Researcher: Which surface of the target does this nanobody cover? The target is a Colicin D immunity protein domain-containing protein from bacteria.

Modeller: It covers a patch built from helices and the loops beside them. Acidic side chains dominate one part, while aromatic rings and a proline or two make the rest greasier. A binder there needs positive charge in some places and nonpolar surface in others. Everything we discuss is computed, structures and outcomes alike: none of these proteins has been made or tested, and the effects on binding are predictions.

Researcher: Here are the two chains, each numbered straight along the sequence shown, not by an antibody scheme.
Target: MTKREQLYYLLEAFKRGEYDIPTFCEAYQDVFYPDIPYDELTHSELAVFDALGEVVARFSPHEDDFKACPGFYRTAKEIEAAIQKASSDLSKQS
Starting nanobody: QVQLVESGGGLVQPGRSLRLSCAASGYELSKFKSAWYRQAPGKQRELVASILPNGDTPYADSVKGRFTISRDNGKNTVYLQMNSLKPEDTAVYYCNVGAGKYWGQGTQVTVSS

Co-folded model of the target and the binder:
């Protein structure tokens, strides 16, 4: 599977309930970083997947992270919302 | 098997510098957030600094301007450069990867005159 195919698979698998938030975040980062698939994605696809990657990379389950760096880390609810937005944005590009 | 090995701690006078290292095996640091935490006796563990896959480096307010986190992807190692050390920086320093999943054993930093 290409990285593009893996990224779309992860979005669909999350929608089907196959991933919890921490597992999705780990799997997404494992695919997307460090070698961002510039050659596999359109300009508009890259914008969506890059934005999701920045949010996913900031996921923290730890209260201490939020206290130490206010406004930087993202909750599980914020990750879920970002995933839904990414899926919506990608469906508008067809 | 994931292993994290911290090093570089020690006893130093106020105003001096130390550099901590965390060498990882079994886990690719370039893909995920890495962080340094510290815990002083009788206190809760606190985040000191993080480095994200895109290179962003958030810091706790108490260390901003004095500490610098960095990562060498080729050596699979994350560093903490600690300048202008103060007695309040005295703690055991831990590296963490995998959003709290993997922790090192810690390295002691003591800042005392």
């Amino acid at each position: 599977m290409t990285k593009r195919e893996q990224l779309y698979y992860l979005l669909e698998a999350f929608k089907r309930g196959e991933y919890d938030i921490p597992t999705f975040c780990e799997a997404y980062q494992d695919v997307f970083y460090p070698d961002i698939p510039y050659d596999e994605l359109t300009h508009s696809e890259l914008a969506v997947f890059d934005a999701l990657g920045e949010v996913v990379a900031r996921f923290s389950p730890h209260e201490d992270d939020f206290k130490a760096c206010p406004g930087f880390y993202r909750t599980a609810k914020e990750i879920e919302a970002a995933i839904q937005k990414a899926s919506s944005d990608l469906s508008k590009q067809s | 098997q994931v292993q994290l090995v911290e090093s570089g701690g020690g006893l130093v006078q106020p105003g001096r510098s130390l550099r901590l290292s965390c060498a990882a095996s079994g886990y690719e640091l370039s893909k995920f957030k890495s962080a340094w935490y510290r815990q002083a006796p009788g206190k809760q563990r606190e985040l000191v600094a993080s480095i994200l896959p895109n290179g962003d480096t958030p810091y706790a307010d108490s260390v901003k301007g004095r500490f610098t986190i960095s990562r060498d992807n080729g050596k699979n190692t994350v560093y903490l450069q600690m300048n202008s050390l103060k007695p309040e920086d005295t703690a055991v320093y831990y590296c963490n990867v995998g959003a709290g999943k993997y922790w090192g054993q810690g390295t002691q930093v003591t800042v005392s005159s």

Modeller: That nanobody is the first working design. In CDR1, its Lys31 and Lys33 pair with the target's Asp30 and Asp65, and Phe32 lies between the target's Glu26, Gln29 and Asp30. CDR2 covers Tyr33, Ala57, Arg58, Cys69 and Phe72, and CDR3 reaches His62 and Glu26.

Researcher: Take valine in place of Lys33 together with isoleucine in place of Ser50. Lys33, in CDR1, has a salt bridge with the target's Asp65 and rests on Tyr73. Ser50, in CDR2, hydrogen-bonds to Tyr73.

Modeller: The variant is predicted to bind far worse, so the working design stays. Val33 makes only faint contact with Gln29 and Ala57, and Ile50 sits against Phe72. Valine has no charge to offer Asp65, which probably hurts, but the two mutations can't be separated.

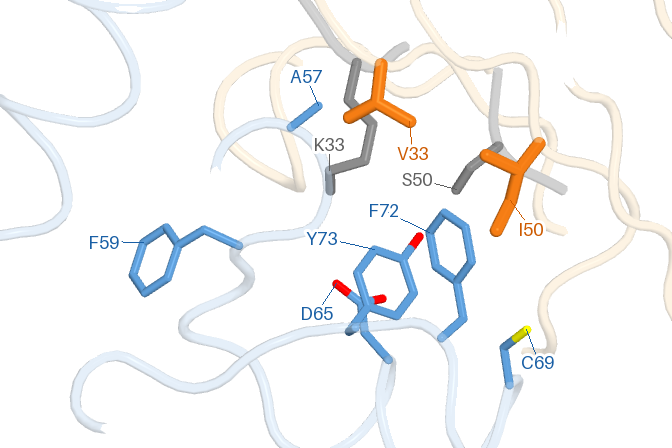
Valine in place of Lys33 and isoleucine in place of Ser50, with the old side chains in gray, the new ones in orange and the target's residues, including Asp65, Phe72 and Tyr73, in blue. Each close-up shows one of several predicted models, with close polar atoms joined by dashes; only those that persist from model to model count as bonds in the text.

Researcher: Next, arginine in place of Pro53. This CDR2 proline lies against the target's Tyr33 and Ala57.

Modeller: That mutation is predicted to impair binding severely, and it isn't kept. The model finds no dependable placement for Arg53. A likely reason is that a long, charged side chain suits this mostly nonpolar spot poorly.

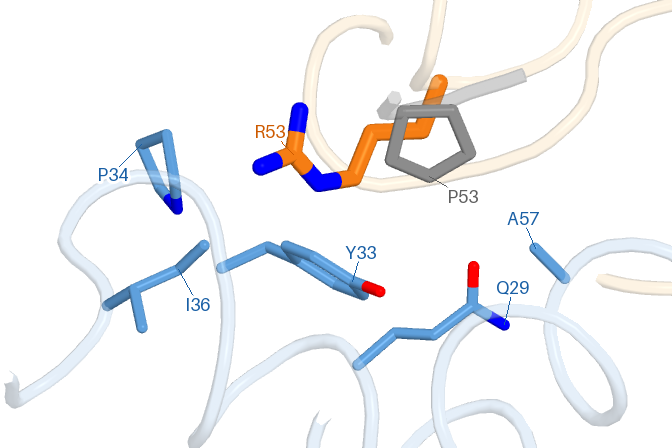
Arginine in place of Pro53, near the target's Tyr33, Pro34 and Ala57.

Researcher: What about aspartate in place of Ser50 with tyrosine in place of Leu52? Ser50 has its hydrogen bond to Tyr73, and Leu52, also in CDR2, covers Arg58 and Phe72.

Modeller: The variant comes out far behind in the prediction, and the working design is unchanged. Neither new residue has a trustworthy pose, so the contacts can't say which mutation does the damage.

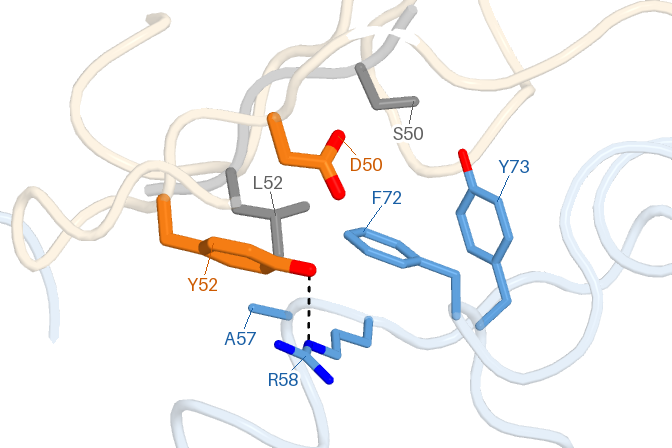
Aspartate in place of Ser50 and tyrosine in place of Leu52, near the target's Arg58, Phe72 and Tyr73.

Researcher: Then a gentler pair: threonine in place of Ser50 and serine in place of Pro53. The old residues touch Tyr73 in the first case, Tyr33 and Ala57 in the second.

Modeller: Even so, the complex is predicted to be strongly destabilized, and the pair is dropped. Thr50 keeps the hydrogen bond to Tyr73. Ser53 gains one to Gln29 and still meets Tyr33, but no longer covers Ala57. Elsewhere, the binder's Lys101 loses its salt bridge with Glu26. Those losses may contribute, though they hardly explain so large a drop.

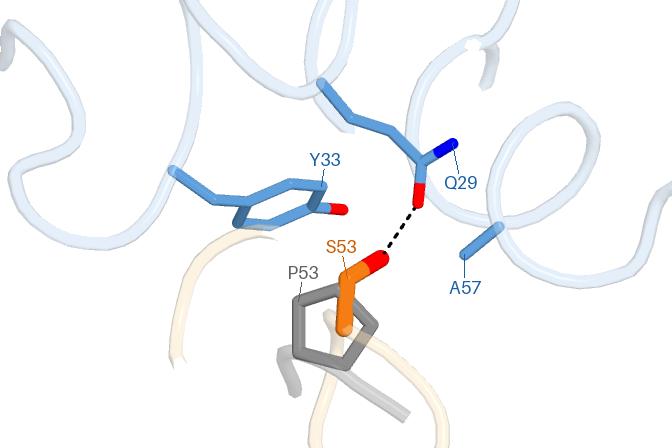
Serine in place of Pro53, near the target's Gln29, Tyr33 and Ala57.

Researcher: Consider glutamate in place of Tyr27 and arginine in place of Leu52. Tyr27, in CDR1, only grazes the target's Glu26, while Leu52 sits on Arg58 and Phe72.

Modeller: This variant is predicted to bind far worse, leaving the working design as it was. Both new side chains lack a reliable pose. Each does bring a charge close to a like charge, Glu27 near Glu26 and Arg52 near Arg58, so repulsion is a reasonable guess, with the blame unassigned.

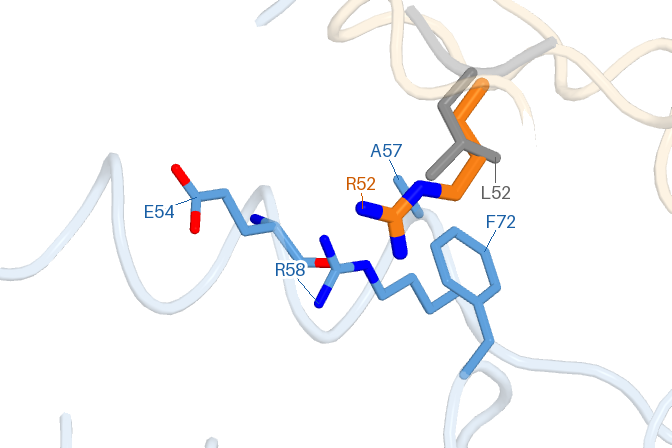
Arginine in place of Leu52, laid onto the earlier design's pose, near the target's Glu54, Ala57, Arg58 and Phe72.

Researcher: Now leucine in place of Tyr59 and histidine in place of Lys101. Tyr59, in CDR2, lightly touches Ala68 and Cys69. Lys101, in CDR3, forms a salt bridge with Glu26.

Modeller: Together they are predicted to impair binding, by a plain margin rather than a drastic one, and neither is carried forward. Leu59 has the same light touch as the tyrosine. His101 merely skims Glu26, and the backbone hydrogen bond from Ala99 to His62 disappears. The lost salt bridge is a plausible cause, but the pairing leaves that open.

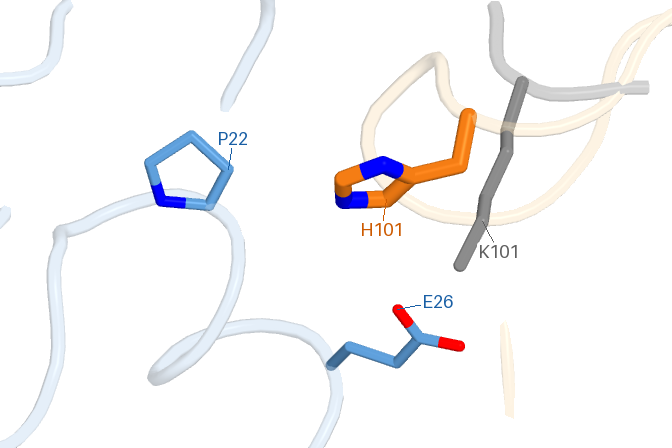
Histidine in place of Lys101, near the target's Pro22 and Glu26.

Researcher: And serine in place of Phe32, alone? That CDR1 ring lies against Glu26, Gln29 and Asp30.

Modeller: The variant falls far behind in the prediction, so Phe32 remains. Ser32 has no pose worth trusting. Serine is much smaller and has no ring, so it probably can't replace the surface that phenylalanine covers.

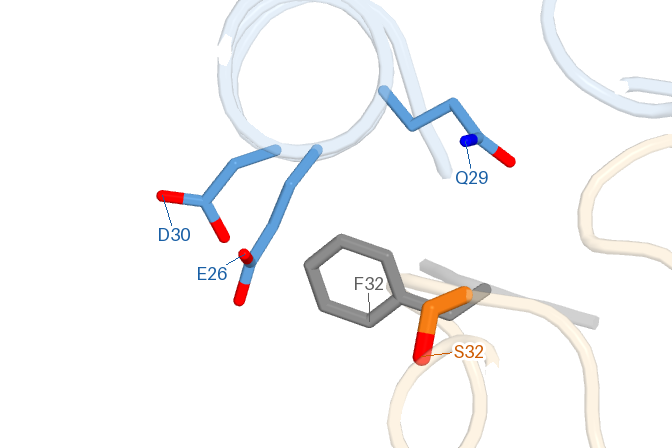
Serine in place of Phe32, near the target's Glu26, Gln29 and Asp30.

Researcher: Try glutamate in place of Asp56. The aspartate, in CDR2, forms a salt bridge with the target's Arg58.

Modeller: It is predicted to bind about as well as the working design, which therefore doesn't change. Glu56 makes the same salt bridge. Both side chains are negatively charged, which probably explains the tie.

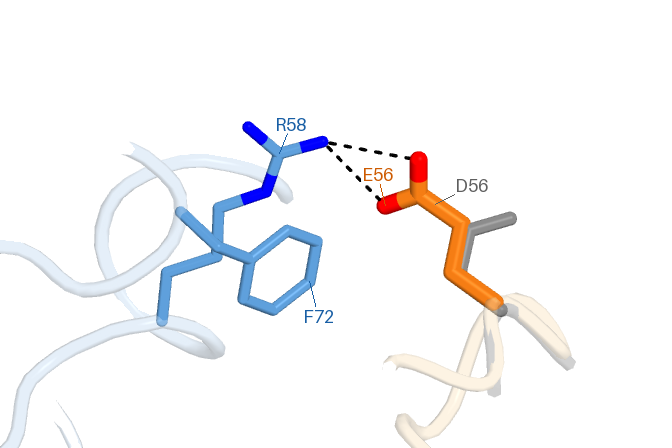
Glutamate in place of Asp56, near the target's Arg58 and Phe72.

Researcher: Next, arginine in place of Lys31 and lysine in place of Pro58. Lys31 has a salt bridge with Asp30, a hydrogen bond to that residue's backbone, and contact with Tyr33 and Pro34. Pro58, in CDR2, covers Cys69 and Phe72.

Modeller: Binding is predicted to suffer badly, and both old residues stay. Neither replacement is placed with confidence. Lys58 would put a charge where a nonpolar residue met Cys69 and Phe72, a possible cause, but the effect of Arg31 can't be told apart.

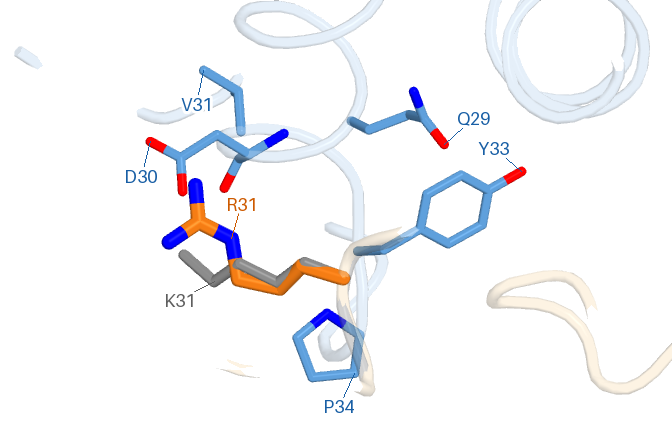
Arginine in place of Lys31, laid onto the earlier design's pose, near the target's Asp30, Tyr33 and Pro34.

Researcher: How about tryptophan in place of Phe32, plus arginine in place of Gly100? Phe32 touches Glu26, Gln29 and Asp30, and Gly100, in CDR3, just brushes His62.

Modeller: The variant is predicted to bind worse, a clear loss but not a huge one, and the working design holds. Trp32 keeps only Glu26. Arg100 lies on His62 and gains salt bridges with Asp64 and Asp65, yet Lys33 loses its own with Asp65, and Lys31 loses contact with Asp30 and Pro34. The new charge pairs seem to be bought at the cost of old contacts.

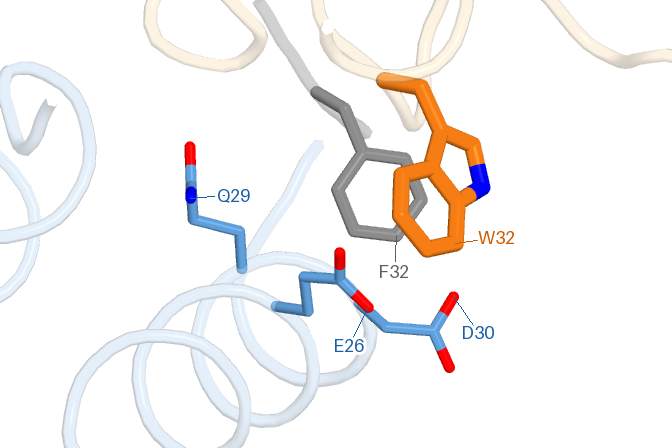
Tryptophan in place of Phe32, near the target's Glu26, Gln29 and Asp30.

Researcher: Then histidine in place of Lys31 with leucine in place of Gly100. The lysine holds Asp30 and lies by Tyr33 and Pro34; the glycine has its faint contact with His62.

Modeller: That pair comes out far behind in the prediction and goes no further. Neither pose is reliable. Histidine is less dependably charged than lysine, which may weaken the pairing with Asp30, but Leu100 could equally be responsible.

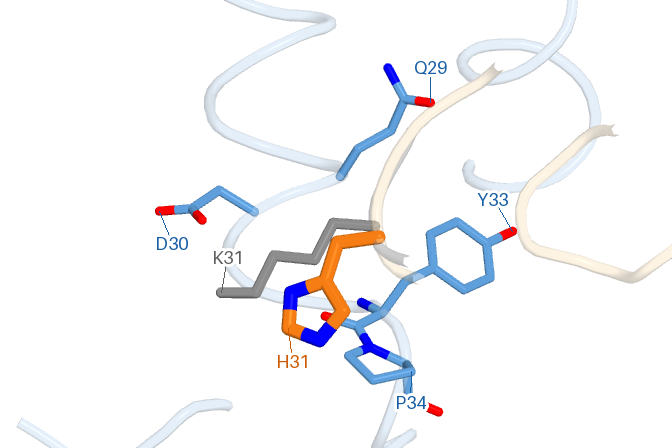
Histidine in place of Lys31, laid onto the earlier design's pose, near the target's Gln29, Asp30, Tyr33 and Pro34.

Researcher: What of serine in place of Lys31 and tyrosine in place of Phe32? These neighbours both contact Asp30, the lysine through its charge and the phenylalanine through its ring.

Modeller: The complex is predicted to be greatly destabilized, and the working design still has Lys31 and Phe32. No firm pose emerges for either new residue. Serine can't supply lysine's charge, a likely handicap, though the share owed to Tyr32 is unknown.

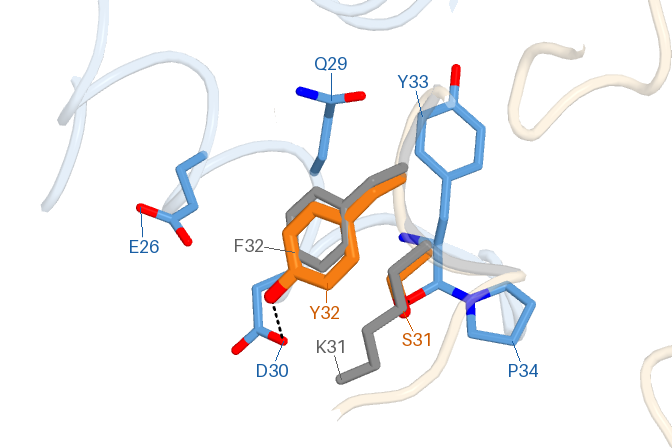
Serine in place of Lys31 and tyrosine in place of Phe32, near the target's Glu26, Gln29, Asp30, Tyr33 and Pro34.

Researcher: Now arginine in place of Lys33 and serine in place of Ala99. Lys33 bridges to Asp65 and rests on Tyr73. Ala99, in CDR3, gives a backbone hydrogen bond to His62.

Modeller: This variant is predicted to bind better, and both mutations enter the working design. Arg33 keeps the Asp65 salt bridge and the Tyr73 contact, and adds a hydrogen bond to the backbone of Phe59. Ser99 has only slight contact with Phe59, Pro61 and His62. Arginine retains the positive charge and has more ways to hydrogen-bond, which may help, but the pair was not split.

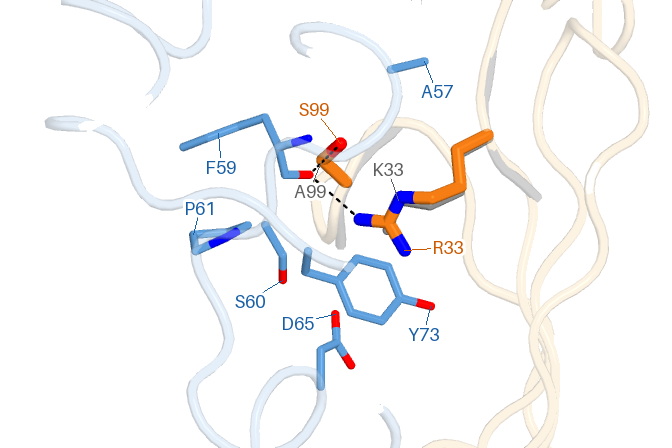
Arginine in place of Lys33 and serine in place of Ala99, near the target's Phe59, Pro61, Asp65 and Tyr73.

Researcher: From there, histidine in place of Phe32 and leucine in place of Ser99. The phenylalanine covers Glu26, Gln29 and Asp30, and the serine lightly meets Phe59, Pro61 and His62.

Modeller: The variant comes out ahead in the prediction, so the working design now has His32 and Leu99. His32 stays against Glu26 and hydrogen-bonds to Asp30. Leu99 covers Phe59 and Pro61, with a backbone hydrogen bond to His62. Lys31's salt bridge and Arg33's hydrogen bond to Phe59 are lost. Leucine's larger nonpolar surface probably suits Phe59 and Pro61, but this result alone doesn't divide the credit.

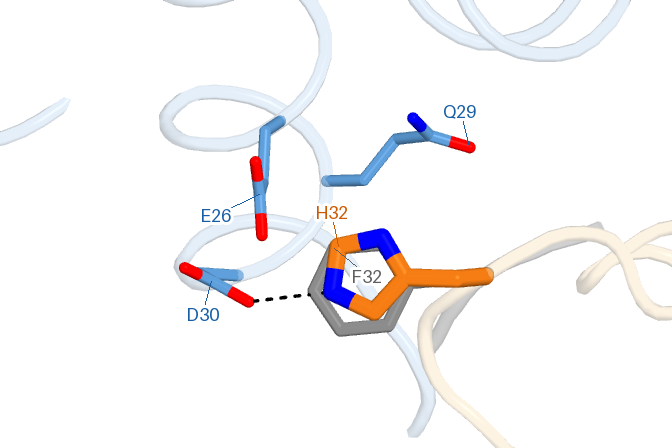
Histidine in place of Phe32, near the target's Glu26, Gln29 and Asp30.

Researcher: Consider lysine in place of Asp56 and valine in place of Pro58. Asp56 pairs with Arg58, and Pro58 now lies against Phe72.

Modeller: Binding is predicted to be impaired, plainly though not drastically, and the pair is left out. Lys56 forms a salt bridge with Glu54 but puts a like charge near Arg58. Val58 covers Cys69 and Phe72. Meanwhile Arg33 loses its salt bridge with Asp65. Reversing the charge beside Arg58 is the likelier problem, although Val58 isn't cleared.

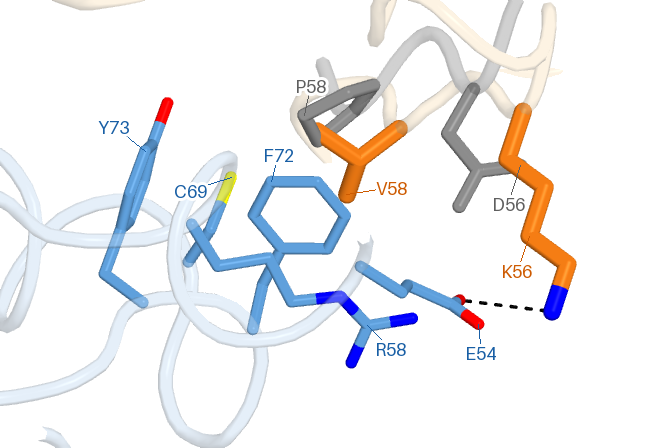
Lysine in place of Asp56 and valine in place of Pro58, near the target's Glu54, Arg58, Cys69 and Phe72.

Researcher: And alanine in place of Leu99, on its own? The leucine covers Phe59 and Pro61 and has its backbone hydrogen bond to His62.

Modeller: The variant is predicted to bind far worse, and Leu99 stays. Ala99 keeps the backbone hydrogen bond, and Arg33 regains its hydrogen bond to the backbone of Phe59. What goes missing is the cover on Phe59 and Pro61, so leucine's nonpolar bulk appears to matter a great deal in this design.

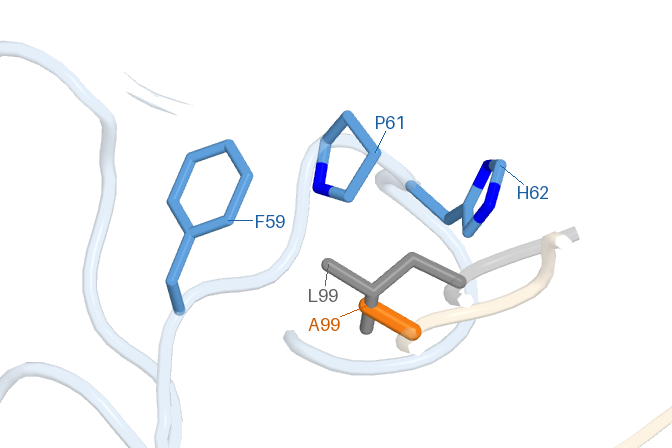
Alanine in place of Leu99, near the target's Phe59, Pro61 and His62.

Researcher: Return to glutamate in place of Asp56, this time in the current working design, where the aspartate again pairs with Arg58.

Modeller: Here it is predicted to improve binding, and the mutation is kept. Glu56 holds the Arg58 salt bridge and also touches Phe72, despite a like charge near Glu54. Asn54 gains contact with Tyr33. The longer side chain may help by adding contact without giving up its charge. Why the same swap was neutral in the starting design isn't clear from the contacts.

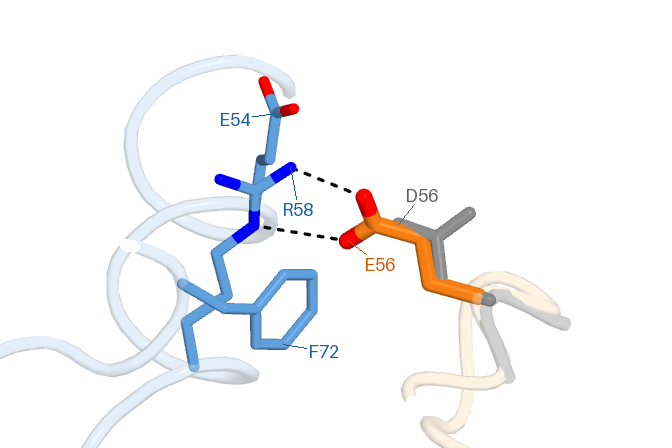
Glutamate in place of Asp56, near the target's Glu54, Arg58 and Phe72.

Researcher: So which design is best overall?

Modeller: The one that now carries His32, Arg33, Glu56 and Leu99. It is predicted to bind far better than the starting nanobody, and its modelled interface is confident.
Best design: QVQLVESGGGLVQPGRSLRLSCAASGYELSKHRSAWYRQAPGKQRELVASILPNGETPYADSVKGRFTISRDNGKNTVYLQMNSLKPEDTAVYYCNVGLGKYWGQGTQVTVSS

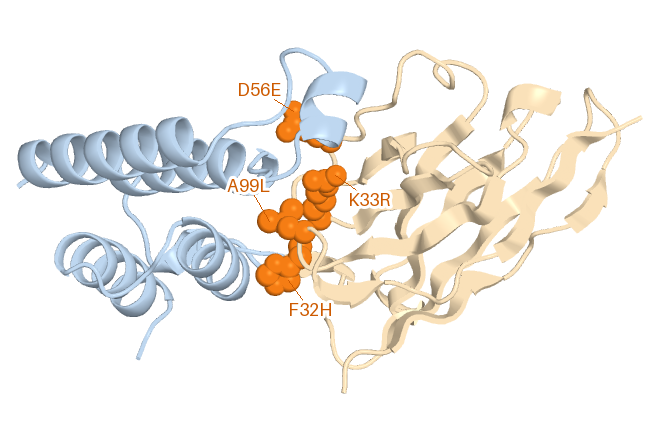
The whole final complex, with the target in pale blue, the binder in pale orange, and the side chains that differ from the start as orange spheres.

Researcher: What does this target want from a binder, then?

Modeller: The predictions favor matching charge and greasiness spot by spot. At position 33, a positive side chain, lysine or arginine, answers Asp65; valine there was part of a much weaker pair. Position 31 probably wants its lysine near Asp30, since arginine, histidine and serine all appeared in poor variants, though never alone.

At position 32, a ring looks useful but not sufficient: serine alone fails badly, histidine belongs to a successful pair, and tryptophan and tyrosine sit in losing ones. Position 56 favors a negative charge for Arg58, with glutamate better than aspartate only in the later design.

Position 99 gives the clearest lesson about nonpolar bulk: in the later design, leucine over Phe59 and Pro61 is strongly preferred to alanine. In CDR2, the predictions favor keeping Pro53, where arginine alone is very costly. Ser50, Leu52 and Pro58 also look best left alone, but their replacements were only tried in pairs. Tyr37 and Leu47, in the framework, contact Asp65 and its surroundings and were never changed.

The things to avoid are charge placed on the nonpolar spots, positive charge beside Arg58, and new salt bridges that cost established contacts.